A positively charged arginine stands out at this site, lying on a helix with greasy and acidic neighbours around it. What should a binder place against it, and against the surface nearby? The target is UDP-N-acetylglucosamine kinase from Cyanophyceae, possibly one domain of it, and the binder is a nanobody. Nothing here was measured: both the structures and the verdicts on binding come from computed prediction.

Target sequence: MTAATPILTVIAGSNGSGKSTFTRYTQETLGVPVIDPDLEARIIRPDAPETAAIAGGKQALLRARSYLANNESFAVETTLSGNTYLKMMTQAKQKGWQVALLNE

Starting nanobody, the first template: EVQLVESGGGVVQPGGSLRLSCVASRIMASRFYLAWYRQTPGNQRDWLATIDGKTYKFYADSVKGRFTVSRDNAKNTVYLQMNSLRPEDTALYYCRDYFFSYWGQGTLVTVSS

Predicted complex (target, then binder):
């Protein structure tokens, strides 16, 4: 029984400033994807990322759901208000995942 | 420094298919996180598809079901398979690793009857 239990880390209260280099380093070094809605907005609208905040948030959620469905540990920096990631944390716990919530 | 080179563009009739290639110059297997875009004159670049380092794939609604992104890590290459092409798919196509800040020259796709 050596399989690692997946972990979902939710970084709440972050405003996303200064995060892109740290997020990339964390993802590449620790092997844990860090989902960042602001980076998703830059992917979707590289020439005008400020116009893609809603689309960036939607992509972040789709990516998170894919990792959860495939038992891949991940972290997410949420800039969204509301219960979406709270529901996801509950779902992860029901699947036997470890769940961590970090505040800034 | 990583260089990305797009190729495989050309002229096809509506309903046709093309496969575009994006070749990376260096080590990309574990860090290769690439998106495809297209641009028509006078317009911003439109995002089409992303393949991430875990090989999960994401598509814009406008191309979902017609375009498929894939990767071959042994060749440091990411592909965009384009099927059921339409005249509105005519554009200059780019790939980009979004951890880098540069654009290549792109590869031109023309769909005309």
């Amino acid at each position: 029984m050596t399989a690692a239990t997946p972990i979902l880390t939710v970084i709440a209260g972050s405003n996303g400033s200064g995060k892109s280099t740290f997020t990339r380093y964390t993802q590449e070094t620790l092997g844990v994807p860090v989902i960042d809605p602001d980076l998703e907005a830059r992917i979707i609208r590289p020439d005008a990322p400020e116009t893609a905040a809603i689309a960036g948030g939607k992509q972040a959620l789709l990516r998170a759901r894919s990792y959860l469905a495939n038992n891949e540990s991940f972290a997410v920096e949420t800039t969204l208000s509301g219960n979406t990631y709270l529901k996801m944390m509950t779902q992860a716990k029901q699947k036997g995942w470890q769940v961590a919530l970090l505040n800034e | 420094e990583v260089q990305l080179v797009e190729s495989g563009g050309g002229v096809v009739q509506p309903g046709g298919s093309l496969r575009l290639s994006c070749v990376a110059s260096r080590i990309m297997a574990s860090r290769f996180y690439l998106a495809w875009y297209r641009q028509t004159p006078g317009n911003q670049r439109d995002w089409l598809a992303t393949i991430d380092g875990k090989t999960y794939k994401f598509y814009a609604d406008s191309v979902k079901g017609r375009f498929t992104v894939s990767r071959d890590n042994a060749k440091n290459t990411v592909y965009l398979q384009m099927n059921s092409l339409r005249p509105e798919d005519t554009a200059l196509y780019y790939c980009r690793d979004y951890f880098f800040s540069y654009w290549g020259q792109g590869t031109l796709v023309t769909v005309s009857s």

Residues are numbered sequentially along each chain. The arginine is target R63. In the starting model, binder Y33 in CDR1 and binder D52 and F58 in CDR2 all meet it. Binder K54 and Y56 lie near target E72, binder Y98 in CDR3 covers target L39 and I43, and framework residue R45 pairs with target D47. Each mutant below is compared with the current template. Try to guess each answer before reading it.

What happens if two CDR2 residues both become tyrosine, K54Y/F58Y?

Prediction: the mutant scores far below the template, which stays. K54 had packed on target P33 and formed a salt bridge with target E72, while F58 packed on target R63. The model finds no trustworthy placement for the mutant. Tyrosine's lack of positive charge opposite E72 may contribute, but the two mutations are not separated.

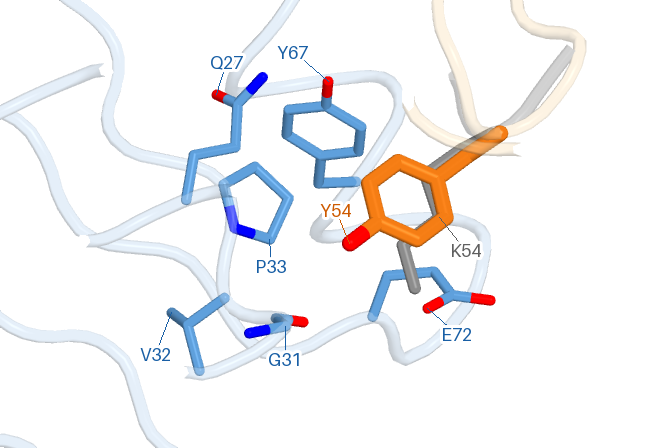
K54Y near target P33, Y67 and E72, with the old side chain gray, the new one orange, the target's residues blue, and the mutant laid onto the template's pose. The close-ups each come from a single predicted structure, whose polar contacts are dashed; the discussion ignores those that don't recur across predictions.

What if CDR1 and CDR2 each change once, R31K/Y56H?

Prediction: the mutant scores level with the template, so the template is kept. K31 loses R31's packing on target E28. H56 still packs on target Y67, N70 and E72, adds S66, and hydrogen-bonds to S66 and E72; F58 also reaches S66. Histidine's polarity may offset the contact lost at 31.

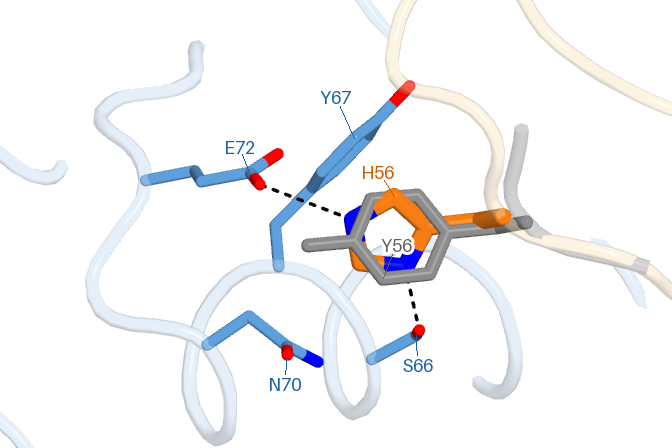
Y56H beside target S66, Y67, N70 and E72.

How does the template respond to K54G in CDR2 with F99I in CDR3?

Prediction: predicted affinity decreases greatly, and the template is unchanged. K54's packing on target P33 and its salt bridge with target E72 have no reliable replacement. F99 had only grazed target R24 and Q27. Glycine has no side chain to carry a charge, a plausible part of the loss, though F99I is not excluded.

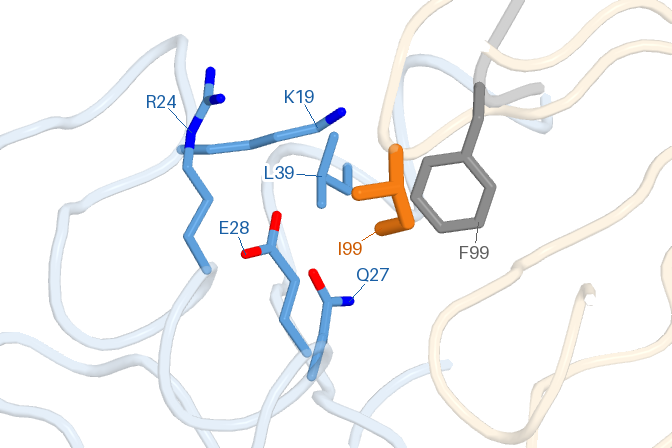
F99I near target R24, Q27, E28 and L39.

Can CDR1 take R31I/Y33F?

Prediction: this is a far poorer predicted binder, and the template stands. R31 had packed on target E28; Y33 had packed on target R63 and hydrogen-bonded to it. Neither new contact can be modelled with confidence. Isoleucine removes a positive charge near acidic E28, which may hurt, but the pair hides each mutation's share.

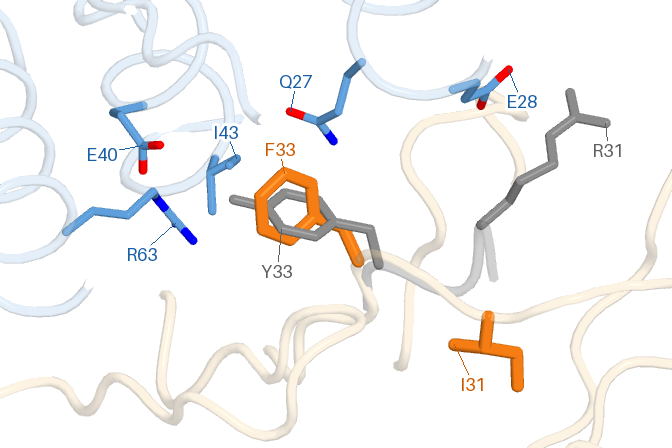
R31I and Y33F near target E28, E40 and R63, with the mutant laid onto the template's pose.

And if CDR2 changes only by Y56N?

Prediction: the mutant scores far below the template, which remains in use. Y56 had packed on target Y67, N70 and E72, and the model cannot place N56 dependably. Since this is a single mutation, the drop belongs to it. The contacts do not explain why asparagine fares so much worse here than histidine did in its pair.

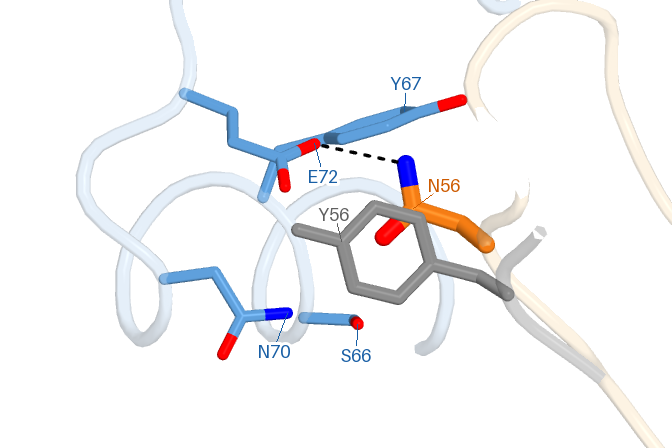
Y56N beside target S66, Y67, N70 and E72.

What does K54N do on its own?

Prediction: predicted affinity falls a long way, and the template is retained. K54's packing on target P33 and salt bridge with target E72 give way to an unreliable model. Asparagine is polar but uncharged, so it cannot form that salt bridge, a likely reason for the loss. Here position 54 is tested alone.

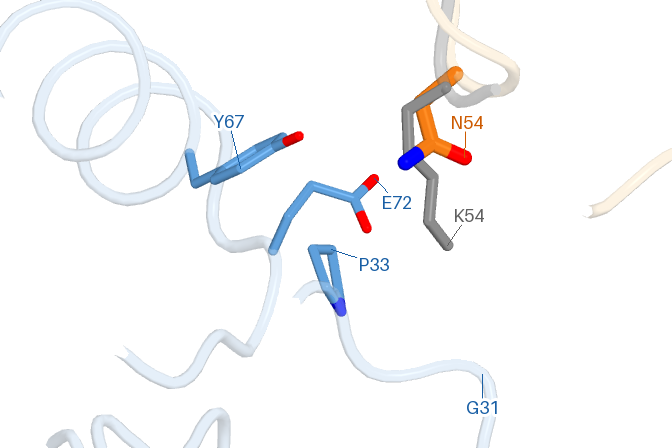
K54N near target G31, P33, Y67 and E72, with the mutant laid onto the template's pose.

Now to CDR3: what follows from Y98T/F99M?

Prediction: the mutant is a much poorer predicted binder, and the template does not change. Y98 had packed on target L39 and I43, with F99 just touching target R24 and Q27; no sure placement replaces them. Threonine is smaller and has no aromatic ring, so it probably covers the greasy patch less well, though F99M may share the blame.

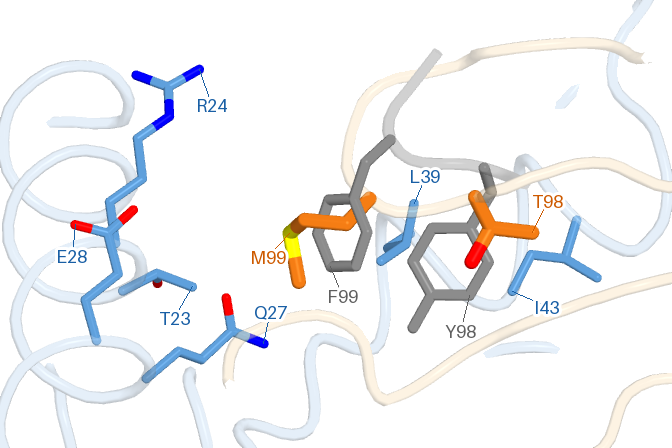
Y98T and F99M near target R24, Q27, L39 and I43.

Would a charge serve better in the same loop, as Y98E/F99I?

Prediction: the mutant scores far below the template, which carries on. Y98's packing on target L39 and I43 is again without a dependable successor, as is F99's faint touch on R24 and Q27. A negative charge suits that hydrophobic pair poorly, a reasonable inference that the accompanying F99I keeps from being proof.

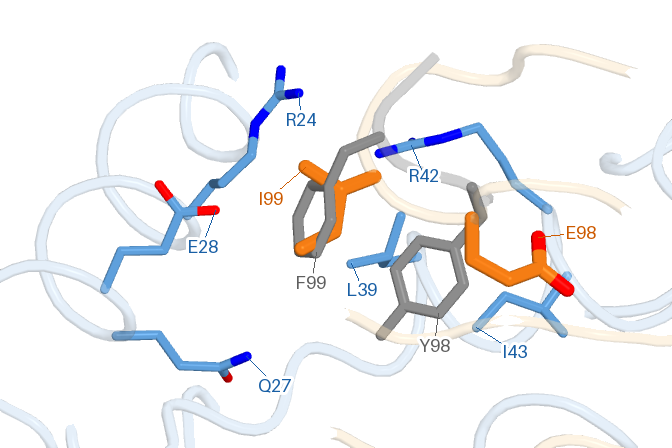
Y98E and F99I near target R24, L39, R42 and I43, with the mutant laid onto the template's pose.

What about a charge in CDR1 instead, Y33E, joined by F99L in CDR3?

Prediction: there is no real change in score, and the template stays. Y33's packing and hydrogen bond at target R63 become a salt bridge from E33, while L99 packs on target R24. E33 also sits near target E40, which has the same charge. Attraction to R63 and repulsion from E40 may roughly cancel.

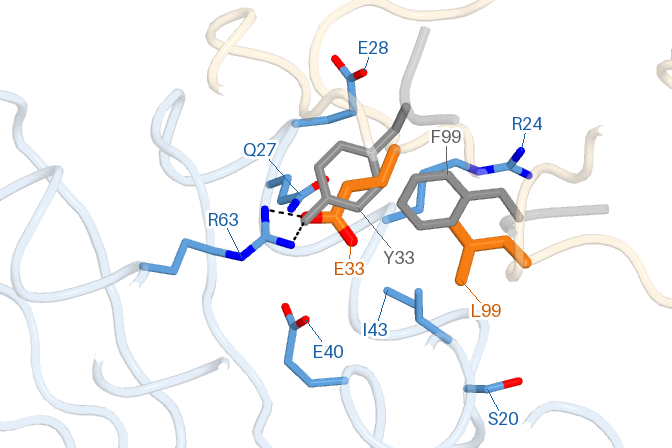
Y33E and F99L near target R24, E40 and R63.

Does T50I in CDR2, again with F99L, shift the balance?

Prediction: the mutant is about as good a predicted binder as the template, which is kept. T50 had lightly touched target I43 and R63; I50 packs on I43, as suits a greasy side chain. L99 only brushes target T23 and Q27. Nearby, K54 packs on target E72, while Y56 trades its packing on Y67, N70 and E72 for packing on R63 and a hydrogen bond to Q59. These gains and losses may offset each other.

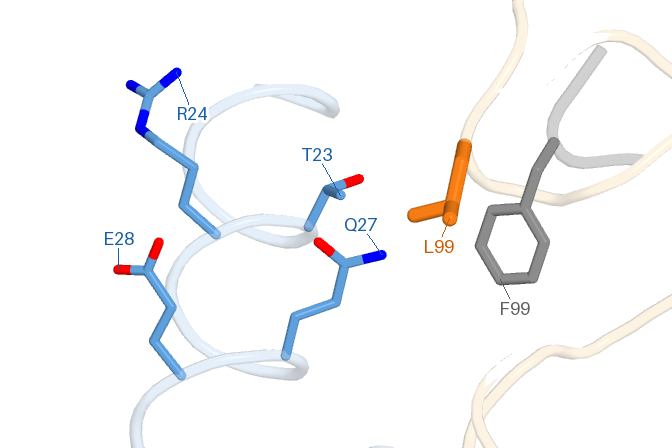
F99L near target T23, R24, Q27 and E28.

Does proline at 99 suit a glutamate at 98, as Y98E/F99P?

Prediction: predicted affinity decreases sharply, leaving the template in place. Y98's packing on target L39 and I43 and F99's slight contact with R24 and Q27 have no confident replacement. Charge beside a hydrophobic patch again offers a likely reason, but proline's rigidity could matter too.

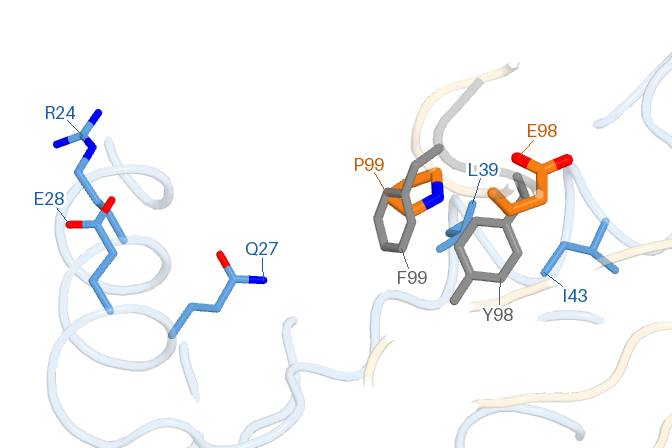
Y98E and F99P near target R24, Q27, L39 and I43.

Back in CDR2, what if position 56 loses its side chain altogether, Y56G?

Prediction: the mutant scores above the template and becomes the new one. Y56's packing on target Y67, N70 and E72 disappears, and G56 makes no lasting contact; F58 now also packs on target S66. That small gain does not clearly explain the improvement, but the tyrosine ring is evidently not required by the model.

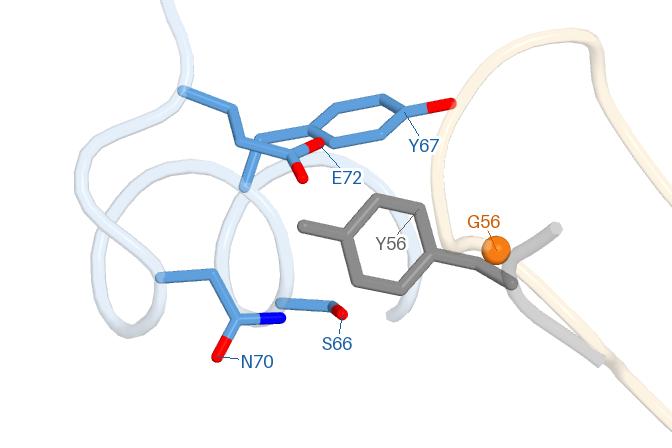
Y56G beside target S66, Y67, N70 and E72.

With G56 in the template, can its CDR2 neighbour also become glycine, T55G?

Prediction: it is a far poorer predicted binder, and the G56 template stays. T55 had packed on target E72 and hydrogen-bonded to it, whereas the model gives no reliable pose for G55. Glycine lacks threonine's hydroxyl, so losing that polar contact is a plausible cause.

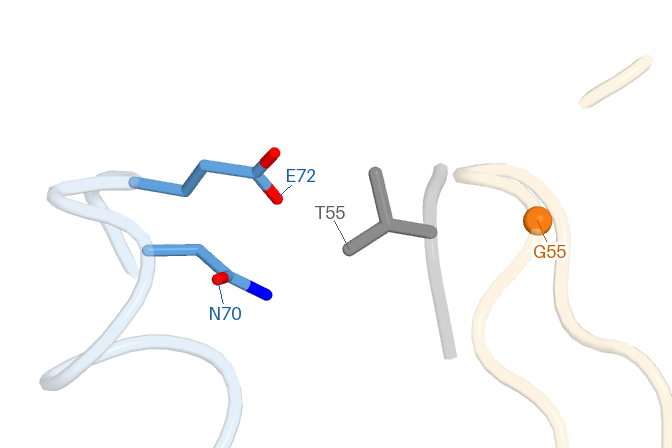
T55G beside target N70 and E72.

What does the CDR3 pair F99Y/F100E bring?

Prediction: predicted affinity increases, and the mutant becomes the template. F99 had packed on target R24 and Q27. Y99 packs on both, adds T23 and L39, and hydrogen-bonds to Q27. F100 had no lasting contact, and E100 merely grazes R24. Tyrosine's mix of aromatic ring and polar hydroxyl fits this mixed surface, though the pair's benefit cannot be divided with certainty.

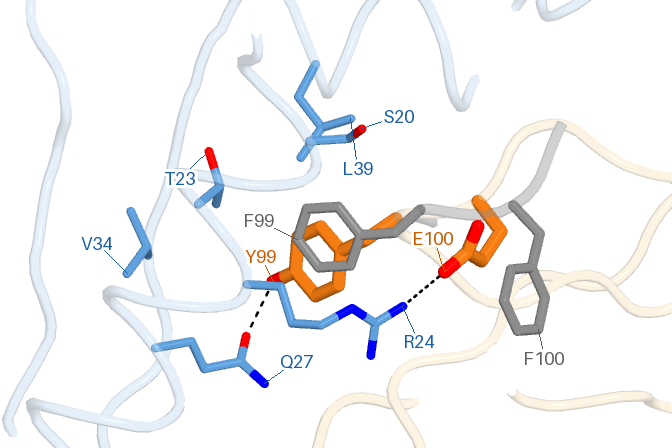
F99Y and F100E near target T23, R24, Q27 and L39.

Can CDR1 now do without its tyrosine, through Y33M?

Prediction: the score barely moves, so the template is not replaced. Y33 had packed on target Q27, P33 and R63 and hydrogen-bonded to R63; M33 keeps only the packing on R63. Elsewhere, the backbones of R31 and Y99 hydrogen-bond to target Q27 and R24, and Y98 packs on E40. These gains may compensate for the lost polar contact.

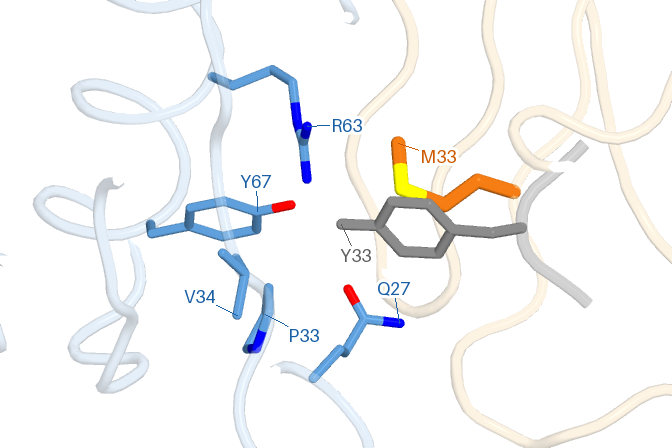
Y33M near target Q27, P33, R63 and Y67.

What if leucine takes that place while CDR2 also changes, Y33L/F58S?

Prediction: the mutant scores far below the template, which survives. L33 swaps Y33's contacts with target Q27, P33 and R63 for packing on L39 and I43. F58's packing on target R63 and S66 becomes a hydrogen bond from S58 to Q59. The pose shifts: W47, T55 and D61 gain contacts with target Q59, N70 and K58, but framework Q44 and R45 lose target D47. Small, polar serine cannot replace phenylalanine's greasy bulk, perhaps one cause.

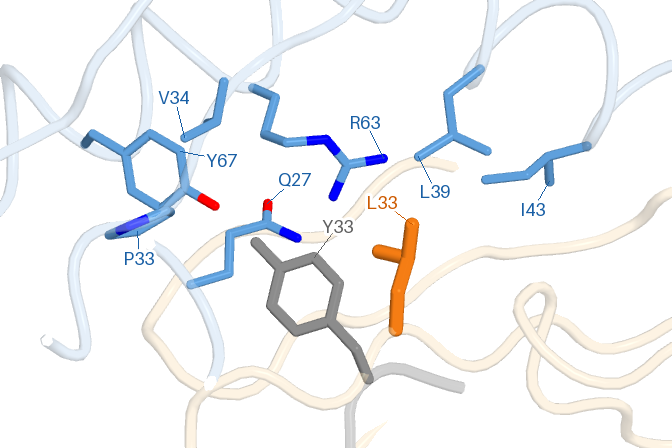
Y33L near target Q27, L39, I43 and R63.

And the same leucine with a different CDR2 partner, Y33L/D52E?

Prediction: this is a better predicted binder and becomes the template. L33 gives up Y33's contacts with target Q27, P33 and R63 to pack on I43. D52 had hydrogen-bonded to target Y67; E52 keeps that bond, packs on P33 and forms a salt bridge with R63. T55, F58 and Y98 also gain packing on target N70, Y67 and R42. Opposite charges at E52 and R63 probably help, but the share due to each mutation is unresolved.

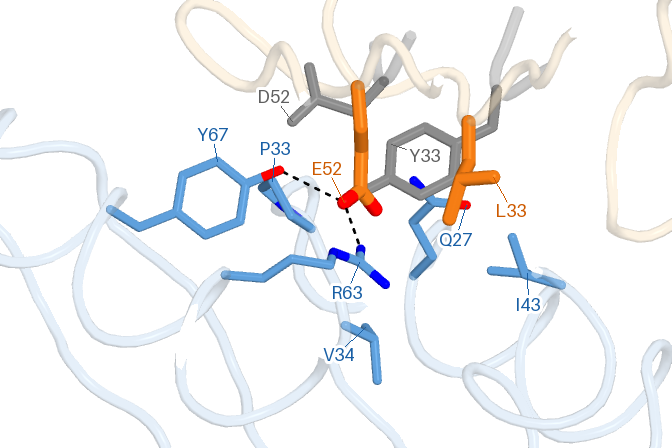
Y33L and D52E near target P33, I43, R63 and Y67.

Would an aromatic do at 52, in A35G/E52F?

Prediction: the mutant scores below the template, which holds. E52's packing on target P33, salt bridge with R63 and hydrogen bond to Y67 give way to F52 packing on I44 and A55, in a different pose. In CDR1, A35 had just touched target I43, and G35 makes no steady contact. Uncharged phenylalanine cannot pair with R63, a likely contributor.

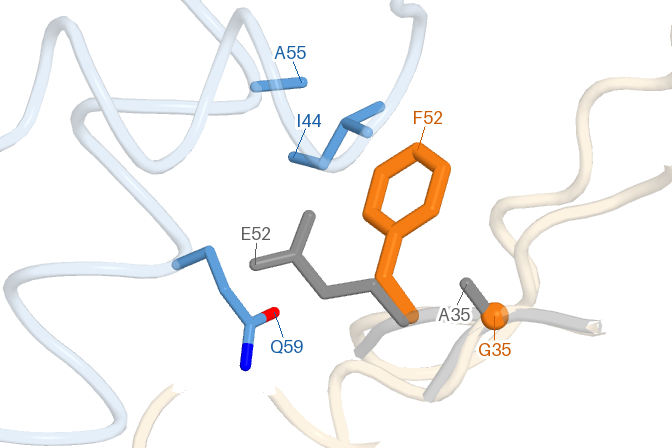
A35G and E52F near target I44, A55 and Q59, with the template binder laid onto the mutant's pose.

Finally, what comes of T55Y in CDR2 with Y99N in CDR3?

Prediction: predicted affinity drops heavily, and the template remains. Y55 keeps T55's packing on target N70 and backbone hydrogen bond to E72, but loses the other hydrogen bond to E72. N99 loses Y99's packing on target R24, Q27 and L39 and its bond to Q27. Y98 gains a hydrogen bond to Q27 but loses R42, while K54 and F58 lose packing on E72 and Y67. Asparagine's lack of an aromatic ring may matter, though T55Y is not ruled out.

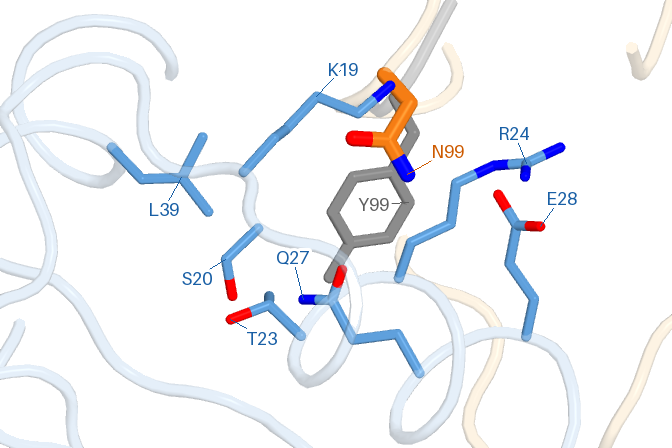
Y99N near target T23, R24, Q27 and L39.

The last template is the overall best, carrying Y33L/D52E/Y56G/F99Y/F100E, and it scores far above the starting nanobody in prediction.

Final design: EVQLVESGGGVVQPGGSLRLSCVASRIMASRFLLAWYRQTPGNQRDWLATIEGKTGKFYADSVKGRFTVSRDNAKNTVYLQMNSLRPEDTALYYCRDYYESYWGQGTLVTVSS

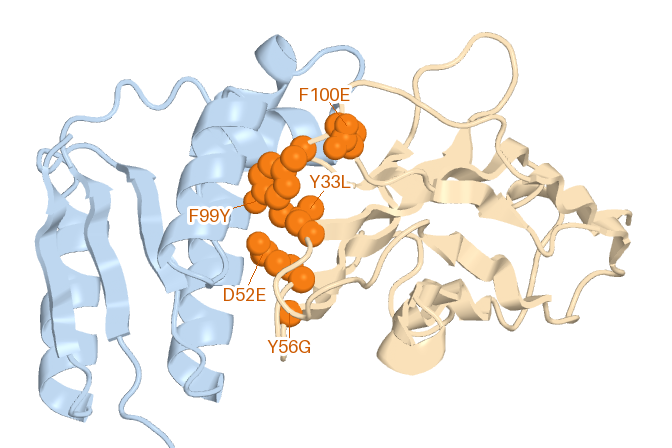
The whole final complex, target pale blue and binder pale orange, with the side chains that differ from the start as orange spheres.

So what does this target want from a binder? The predictions favor an acidic residue at 52 to pair with target R63, with glutamate doing well alongside Y33L. They favor lysine at 54 near target E72: every replacement tried fares far worse, including asparagine alone. Threonine at 55 is worth keeping for its polar contact with E72, since glycine alone is costly.

In CDR3, aromatic Y98 covers target L39, R42 and I43, and threonine or glutamate there appears only in failing pairs. Tyrosine at 99 suits target R24, Q27 and L39, while asparagine looks risky. Phenylalanine at 58 packs on target R63, S66 and Y67, and its replacements also fail only in company.

Position 33 is more forgiving: methionine alone holds level, and leucine's fate depends on its partner. At 56, glycine is favored and asparagine is not, for reasons the contacts leave open. The framework also contributes, with Y37 and W103 on target P46, W47 on I44, and Q44 and R45 at D47. None of these was mutated, so keeping them is the cautious choice.